Side-chain changes in a minibinder for a trichome birefringence-like domain

The target was a trichome birefringence-like C-terminal domain-containing protein from Mesangiospermae.

Target sequence: MFVGDSLNRNQWESMVCLVQSAVSPDKKYVTWEDQRVVFHAWEFNATVEFYWSPFLVESNSDNPKIHSIPTRIIDASAIAAHAENWRNADYLVFNTYIWWMNTLNMKLKRPGGQDWEDHDEVVRIEAYRKVLNTWAGWVNDNIDPARTSVFFMSMSPLHLSSSSLHSFWPF

Starting binder: MSDSFALILNFANGKSVFVMIKRQSPDSDKYDVQVYFHDDDGDLKVERYEATYEELADLIKEIMERFSQ

The predicted pose of the binder on its target:
Amino acid sequence: MFVGDSLNRNQWESMVCLVQSAVSPDKKYVTWEDQRVVFHAWEFNATVEFYWSPFLVESNSDNPKIHSIPTRIIDASAIAAHAENWRNADYLVFNTYIWWMNTLNMKLKRPGGQDWEDHDEVVRIEAYRKVLNTWAGWVNDNIDPARTSVFFMSMSPLHLSSSSLHSFWPF
Amino acid sequence: MSDSFALILNFANGKSVFVMIKRQSPDSDKYDVQVYFHDDDGDLKVERYEATYEELADLIKEIMERFSQ
Repeated sequence: MFVGDSLNRNQWESMVCLVQSAVSPDKKYVTWEDQRVVFHAWEFNATVEFYWSPFLVESNSDNPKIHSIPTRIIDASAIAAHAENWRNADYLVFNTYIWWMNTLNMKLKRPGGQDWEDHDEVVRIEAYRKVLNTWAGWVNDNIDPARTSVFFMSMSPLHLSSSSLHSFWPF
Repeated sequence: MSDSFALILNFANGKSVFVMIKRQSPDSDKYDVQVYFHDDDGDLKVERYEATYEELADLIKEIMERFSQ
């Protein structure tokens, strides 16, 4: 399952274009359920899945059909609702980068807050670190590494990261 | 921007296959393909292939035929 933002969705779409060329025209279809998009190659009883979760944690940006949100707000401790959709996958590929890079005014919902309006403004890097800590905690507590392989993608070389994540694309 | 691809195939029989596709170099017309899967003992295996872009669709079809059984 691919999990992420617009960049990860575009990668999923590119790979679906390749897979569908190998499948008979009448033996394939796409389904859309909330945050989940599934390509069905039913000729082979196979699926390719994408889950929309641009910040990994719960956010006001979780609706993939809403493209313009003036102020992005996250709940940095709230991952369980999204993660119930990830629990049974053999492979998880996370990419949450483009929406972080385009967001300088990140806001975090206050603990015990009633709605998204109850938030604090946080520097992007600190918000990102909190989110990755929540995500890593969930992976550590809920993923059996003998059953599920987890990958976390960085951006392409265009961002000039010297990261040692060579087991992940893009190159 | 077409230098690398990744694909996860999930099958109704409970099998899953992870396919990584990387262009060998910026000037190459060939791709390195890595196919990750678990064997009958649950051990992670990798198989390596070389393909042109035009051959990738046939390779993916062969993978789907093999693991859909």

All structures and binding effects here are model predictions, and experiments might show otherwise.

1. The starting binder, the first baseline, received Ile8Asn and Leu9Thr in strand 1. Ile8 had packed against target Met1, Phe2, Tyr91 and Val93, while Leu9 grazed Thr47 and Val48. The pair was predicted to reduce affinity greatly and was discarded. No reliable binding arrangement emerged, perhaps because polar side chains suited this largely hydrophobic surface poorly.

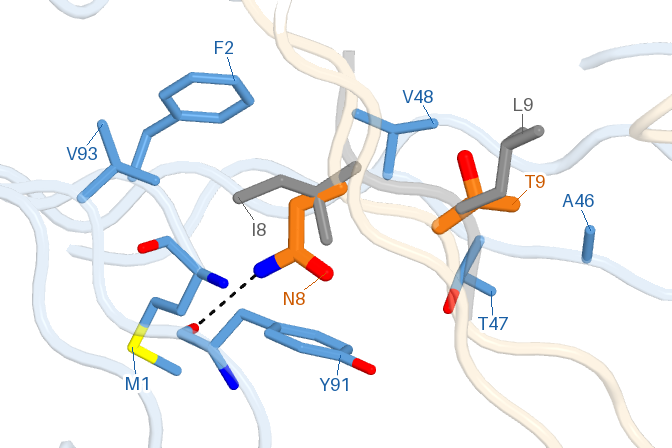
Ile8Asn and Leu9Thr near target Phe2, Val48 and Tyr91, with old side chains gray, new ones orange and target residues blue. In every panel, a dashed line is a polar contact in that particular model; the text counts only contacts that most of the models share.

2. Phe11Tyr added a hydroxyl to a strand 1 ring that rested on target Ala46. The variant looked like a worse binder than the baseline in the prediction and was dropped. Its placement was uncertain, so no contacts explained the loss, though a hydroxyl can be costly to bury.

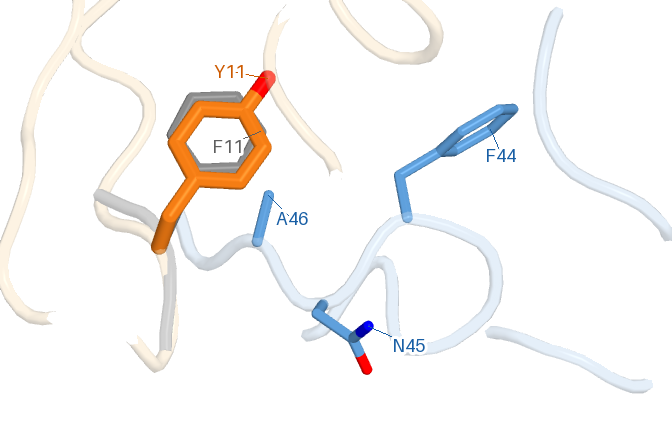
Phe11Tyr beside target Phe44, Asn45 and Ala46.

3. Leu44Glu altered a strand 4 residue that skimmed target Tyr91, and Lys61Arg a helix residue lying against Ala22 and Phe44. With both in place, the target was predicted to be engaged better, and the variant became the baseline. Binder Glu44 hydrogen-bonded to target Ser149. Arg61 kept the Phe44 contact, hydrogen-bonded to the Ala22 backbone and formed a salt bridge with Glu43. Either new polar attachment could have helped.

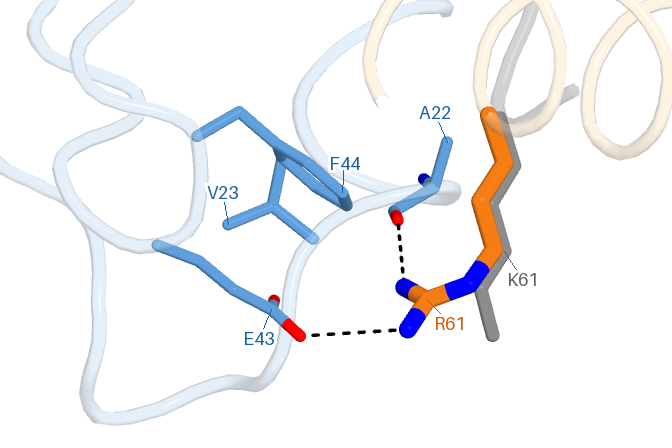
Lys61Arg beside target Ala22, Glu43 and Phe44.

4. Leu7Gly removed a strand 1 side chain that packed against target Met15, Val19 and Val48. Set against the baseline, the variant was a much stronger predicted binder and replaced it. Gly7 only brushed target Phe2 and Met15, but binder Phe5 gained Ser14, Phe18 gained Phe2, and Ala6 made a backbone hydrogen bond to Gln11. Leucine had probably kept the strand from settling closely: a side chain can touch the target and still be in the way.

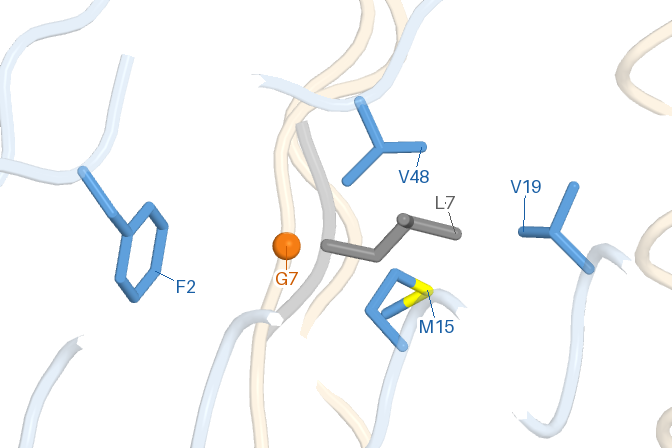
Leu7Gly near target Phe2, Met15, Val19 and Val48.

5. Asp3Lys in a loop and Lys22His in strand 2 replaced residues without lasting target contacts, while Phe11His replaced the ring on target Ala46. The modelled complex weakened sharply, and the changes were rejected. Lys3 remained free, His11 still met Ala46, and His22 reached target Phe171. These contacts did not explain the loss, although a more polar ring at position 11 had also fared poorly in round 2.

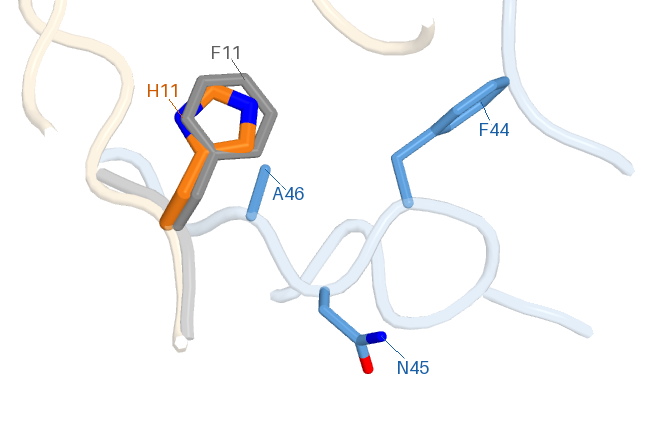
Phe11His beside target Phe44, Asn45 and Ala46.

6. Gly7Tyr, Tyr36Leu and Arg61Ile came together. Gly7 had lain near target Phe2 and Met15, Tyr36 in strand 3 against Tyr91, and Arg61 against Ala22, Glu43 and Phe44. The combination was computed to be strongly affinity-reducing and was abandoned. The binder could not be placed with confidence. Crowding at position 7 was a plausible cause, as was the loss of arginine's polar bonds.

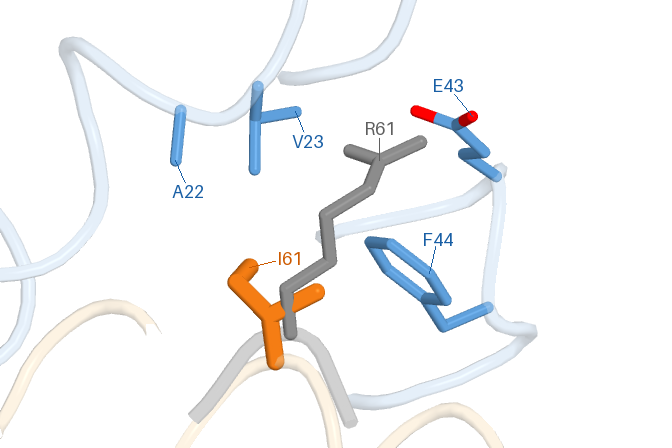
Arg61Ile beside target Ala22, Glu43 and Phe44.

7. Asn10Thr changed a strand 1 residue whose backbone paired with target Thr47, and His38Lys a strand 3 residue that packed on and hydrogen-bonded to Tyr91. The modelled variant looked neither better nor worse than the baseline, which stood. Thr10 kept the pairing, which needs no particular side chain, and added a hydrogen bond to Thr47. Lys38 only grazed Tyr91, but binder Glu44 now leaned on it, so gains and losses may have cancelled.

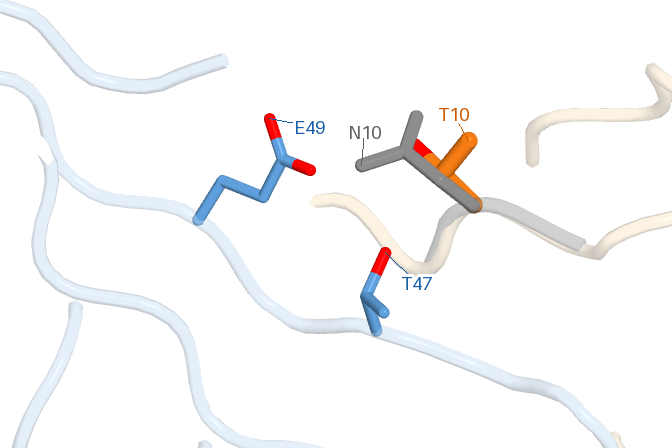
Asn10Thr beside target Thr47 and Glu49.

8. Met1Leu and Ser2Pro altered the binder's first residues, neither of which held the target, and Tyr36Phe took the hydroxyl from a ring on target Tyr91. The target was predicted to be engaged about as well as before, and the baseline stayed. Leu1 brushed target Ser14 and Cys17, Pro2 rested on Ser14, and Phe36 kept Tyr91. The hydroxyl seemed dispensable.

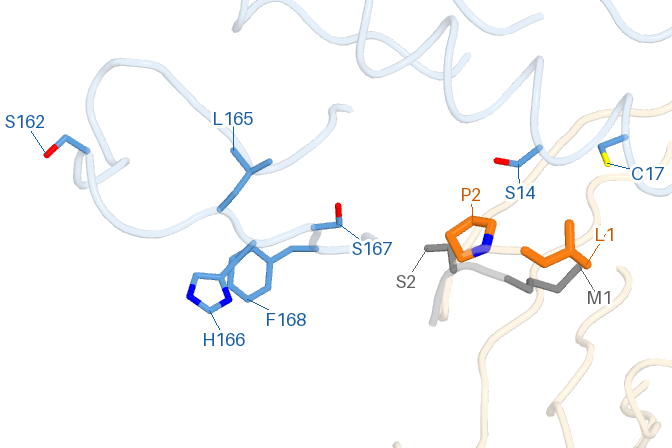
Met1Leu and Ser2Pro near target Ser14 and Cys17.

9. Gln34Ala shortened a strand 3 residue with no persistent target contact. The variant was an equivalent binder by prediction and was not adopted. Alanine also stayed clear of the target, which probably explained the indifference.

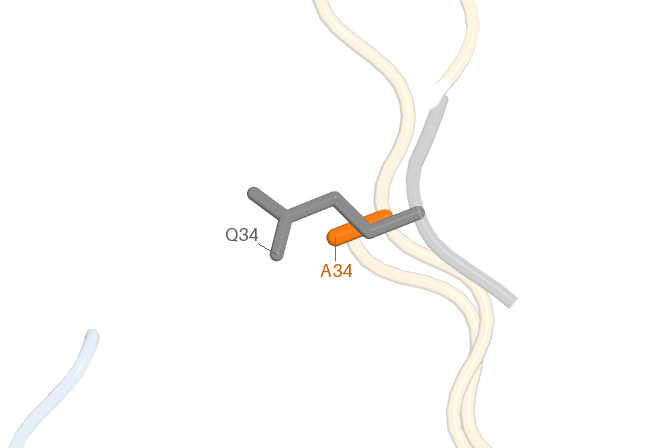
Gln34Ala, with no target residue near enough to draw.

10. Ser2Pro was combined with Tyr36Leu and, in the helix, Met64Leu. Ser2 had been free, Tyr36 lay on target Tyr91, and Met64 on Val19 and Phe44. Owing to these changes, the modelled complex strengthened, and all three entered the baseline. Pro2 met Ser14, Leu36 kept Tyr91, and Leu64 kept only Phe44. Binder Ala6 gained target Phe168 and Ile60 gained Ala22, while Ala12 lost its packing on Asn45. The hydrophobic surfaces may have fitted better, but no single change could be credited.

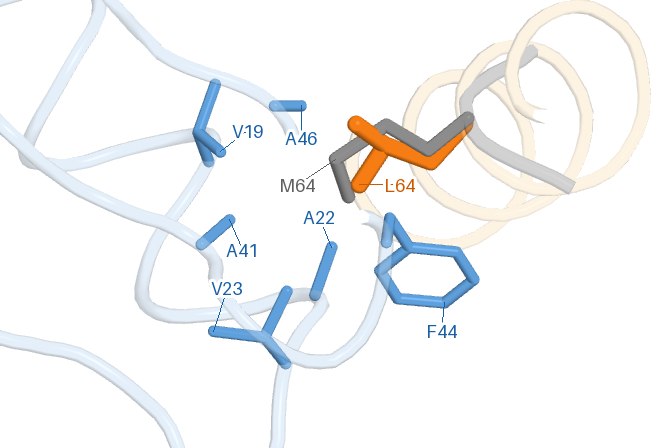
Met64Leu near target Val19, Phe44 and Ala46.

11. Ile8Arg and Leu56Glu put charges where strand 1 met target Met1, Phe2 and Tyr91 and where the helix met Leu18. The pair was predicted to lower affinity greatly and was discarded. Arg8 lay against Ala89 and Tyr91, leaving Met1 and Phe2, and binder Ser16 lost Asp90 and Tyr91. Glu56 remained on Leu18. Charges on hydrophobic surfaces probably cost more than new hydrogen bonds from binder Asn10 to target Thr47 repaid.

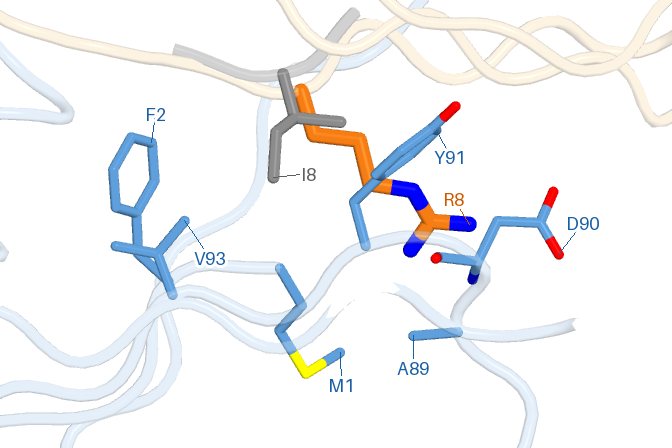
Ile8Arg near target Met1, Phe2, Ala89 and Tyr91.

12. Phe37Leu changed a strand 3 residue that skimmed target Tyr91, while Leu56Val and Leu64Gln changed helix residues on Leu18 and Phe44. The variant looked like a far worse binder in the prediction and was dropped. Leu37 still skimmed Tyr91, but the shorter Val56 scarcely reached Leu18. Gln64 kept Phe44 and hydrogen-bonded to the Val19 backbone, yet binder Ile60 lost Ala22 and Arg61 its salt bridge. The helix had probably become less well seated.

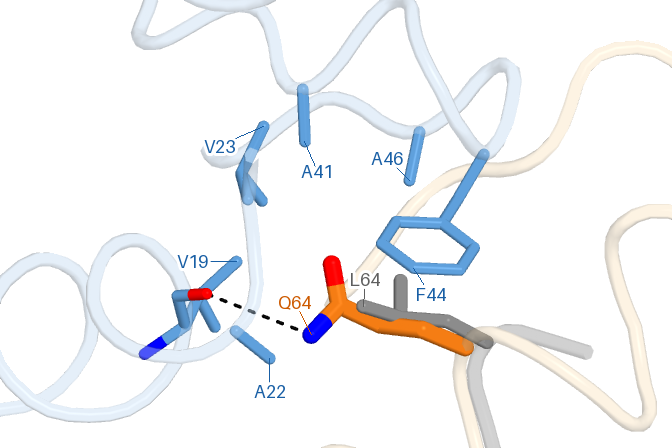
Leu64Gln near target Val19, Ala22 and Phe44.

13. Ser4Thr added a methyl group to a strand 1 residue lightly touching target Gln11 and Trp169. Predicted engagement matched the baseline, which was retained. Thr4 grazed only Gln11, suggesting a position too peripheral for this small change to matter.

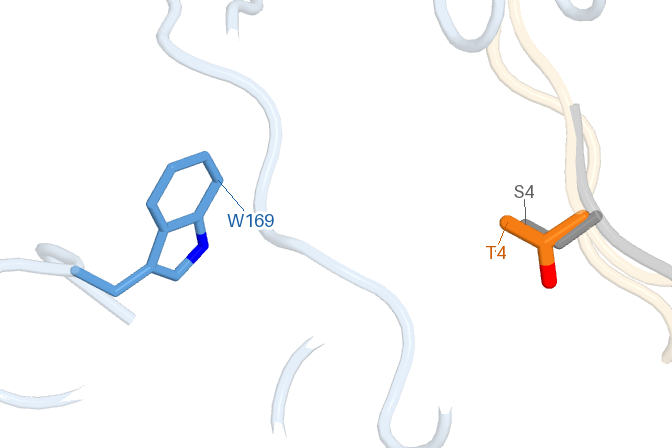
Ser4Thr near target Trp169.

14. Phe5Leu replaced a strand 1 ring on target Ser14, Met15 and Leu18, Gln34Thr altered a noncontacting residue, and Leu64Met restored methionine beside Phe44. Set against the baseline, the variant was an equivalent predicted binder and was not kept. Leu5 lost Leu18, Thr34 stayed free, and Met64 regained Val19. Other contacts shifted, including the loss of binder Pro2 from Ser14, but these hydrophobic exchanges appeared tolerable together.

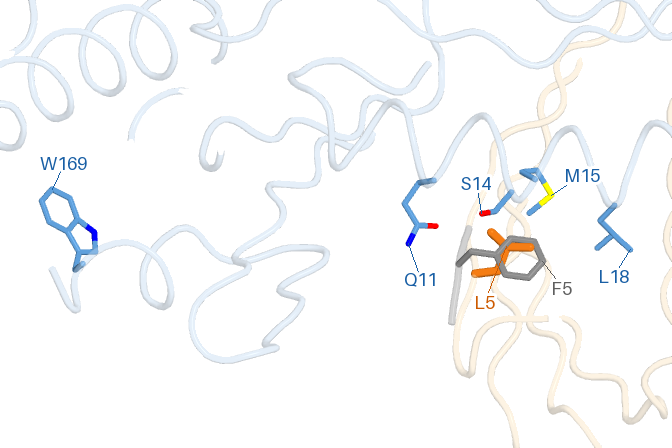
Phe5Leu beside target Ser14, Met15 and Leu18.

15. Ile21Val trimmed a strand 2 residue that grazed target Met15 and Leu18, and Arg61Tyr replaced the partner of Ala22, Glu43 and Phe44. The modelled complex held about as before, leaving the baseline unchanged. Val21 withdrew from the target, while Tyr61 packed on Ala22 and Phe44 without the polar bonds. The salt bridge thus seemed replaceable, perhaps by aromatic packing.

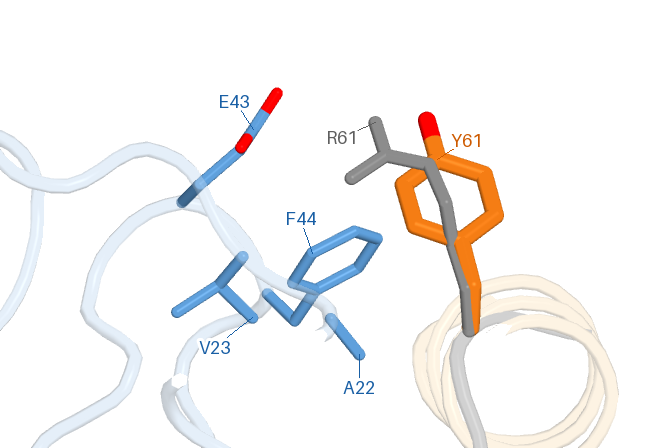
Arg61Tyr beside target Ala22, Glu43 and Phe44.

16. Asn10Phe changed the residue paired with target Thr47, and Phe18Leu a strand 2 ring nestled among Phe2, Tyr91, Val93, Phe151 and Phe168. The pair was computed to be affinity-reducing and was rejected. Phe10 kept the backbone pairing and added target Met1 and Glu49, but Leu18 retained only Tyr91 and Phe151. Leucine may have underfilled this aromatic pocket, though it was not tested alone.

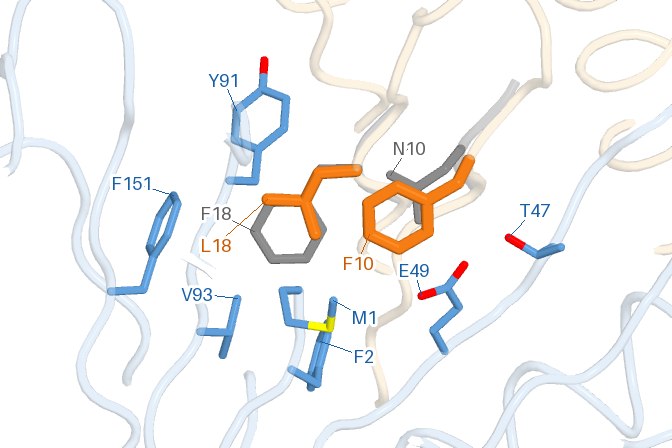
Phe18Leu and Asn10Phe near target Phe2, Thr47, Tyr91 and Phe151.

17. Ile60Phe and Ser68Tyr enlarged helix residues, the first on target Leu18, Val19 and Ala22 and the second on Phe44. The modelled variant looked like a much worse binder and was discarded. Phe60 exchanged Ala22 for Met15, Tyr68 added Asn45, and binder Arg61 lost Phe44. The rings may have displaced the helix.

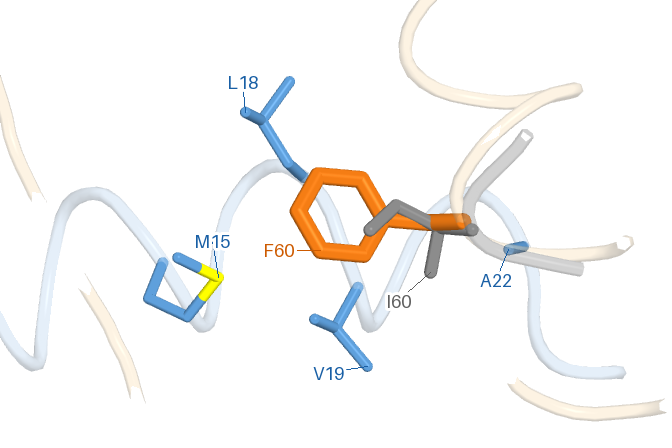
Ile60Phe beside target Met15, Leu18, Val19 and Ala22.

18. Gly7Met added a side chain near target Phe2 and Met15. In the helix, Ala57Thr changed a residue grazing Leu18, Ser21 and Ala22, and Arg61Ile removed the partner of Glu43 and Phe44. With these in place, predicted engagement was far worse, and none was kept. Thr57 and Ile61 packed only on Ala22. Met7 reached Met15 and Val19, as leucine had, while binder Pro2 and Phe5 lost Ser14. Renewed crowding was plausible, but Arg61Ile shared suspicion, as in round 6.

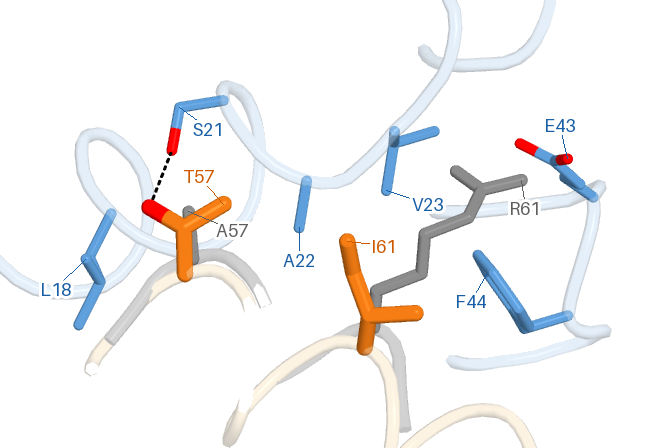
Arg61Ile and Ala57Thr near target Ala22, Glu43 and Phe44.

19. Leu56Glu and Ile60Tyr altered helix residues that together covered target Leu18, Val19 and Ala22. The variant was a far weaker predicted binder than the baseline and was dropped. Glu56 hardly reached Leu18, and Tyr60 retained only that residue. As in rounds 11 and 17, charge or bulk probably suited this hydrophobic face poorly.

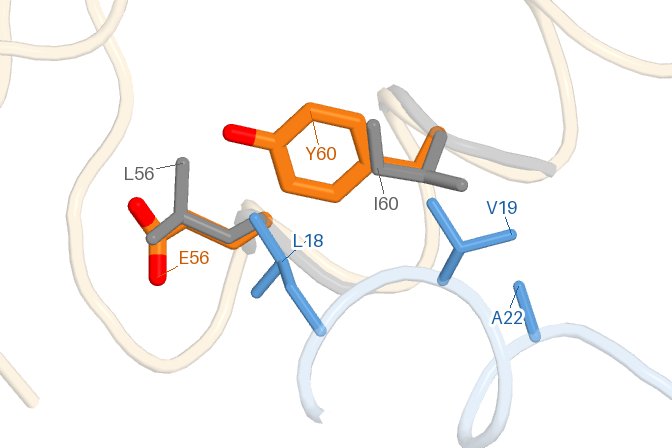
Ile60Tyr and Leu56Glu beside target Leu18, Val19 and Ala22.

The best design was that of round 10, carrying Ser2Pro, Leu7Gly, Tyr36Leu, Leu44Glu, Lys61Arg and Met64Leu. It was predicted to bind far better than the starting binder, with a confidently modelled interface.

Final binder: MPDSFAGILNFANGKSVFVMIKRQSPDSDKYDVQVLFHDDDGDEKVERYEATYEELADLIREILERFSQ

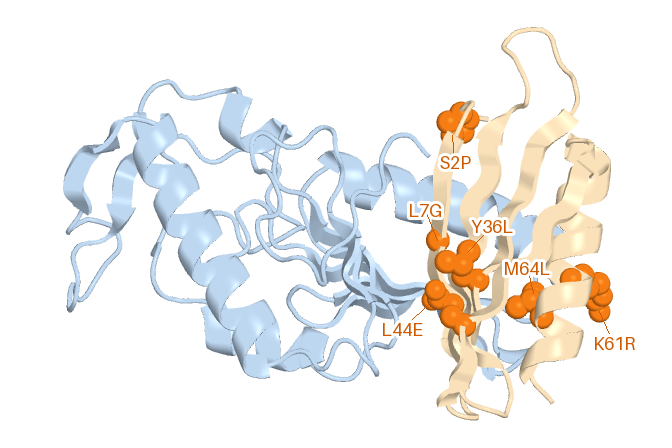
The final complex, with the target pale blue, the binder pale orange and side chains that differ from the start as orange spheres.

The predictions favored a closely seated first strand, with glycine at binder position 7 and backbone pairing from positions 10 and 12 to target Thr47 and Asn45. Around it they favored hydrophobic side chains: Ile8 against target Met1, Phe2 and Tyr91, Phe11 on Ala46, Phe18 in the aromatic pocket, and phenylalanine or leucine at position 5 on Met15.

On the binder's helix, they favored aliphatic Leu56 and Ile60 over target Leu18, Val19 and Ala22, with leucine or methionine at 64 and arginine or tyrosine at 61 against Phe44. They argued against bulk at binder position 7, polar groups at 8, 11 and 64, charge or shortening at 56, rings at 60 and isoleucine at 61. Most of these cautions came from combined changes, and only the effects of Leu7Gly and Phe11Tyr were isolated among the gains and losses.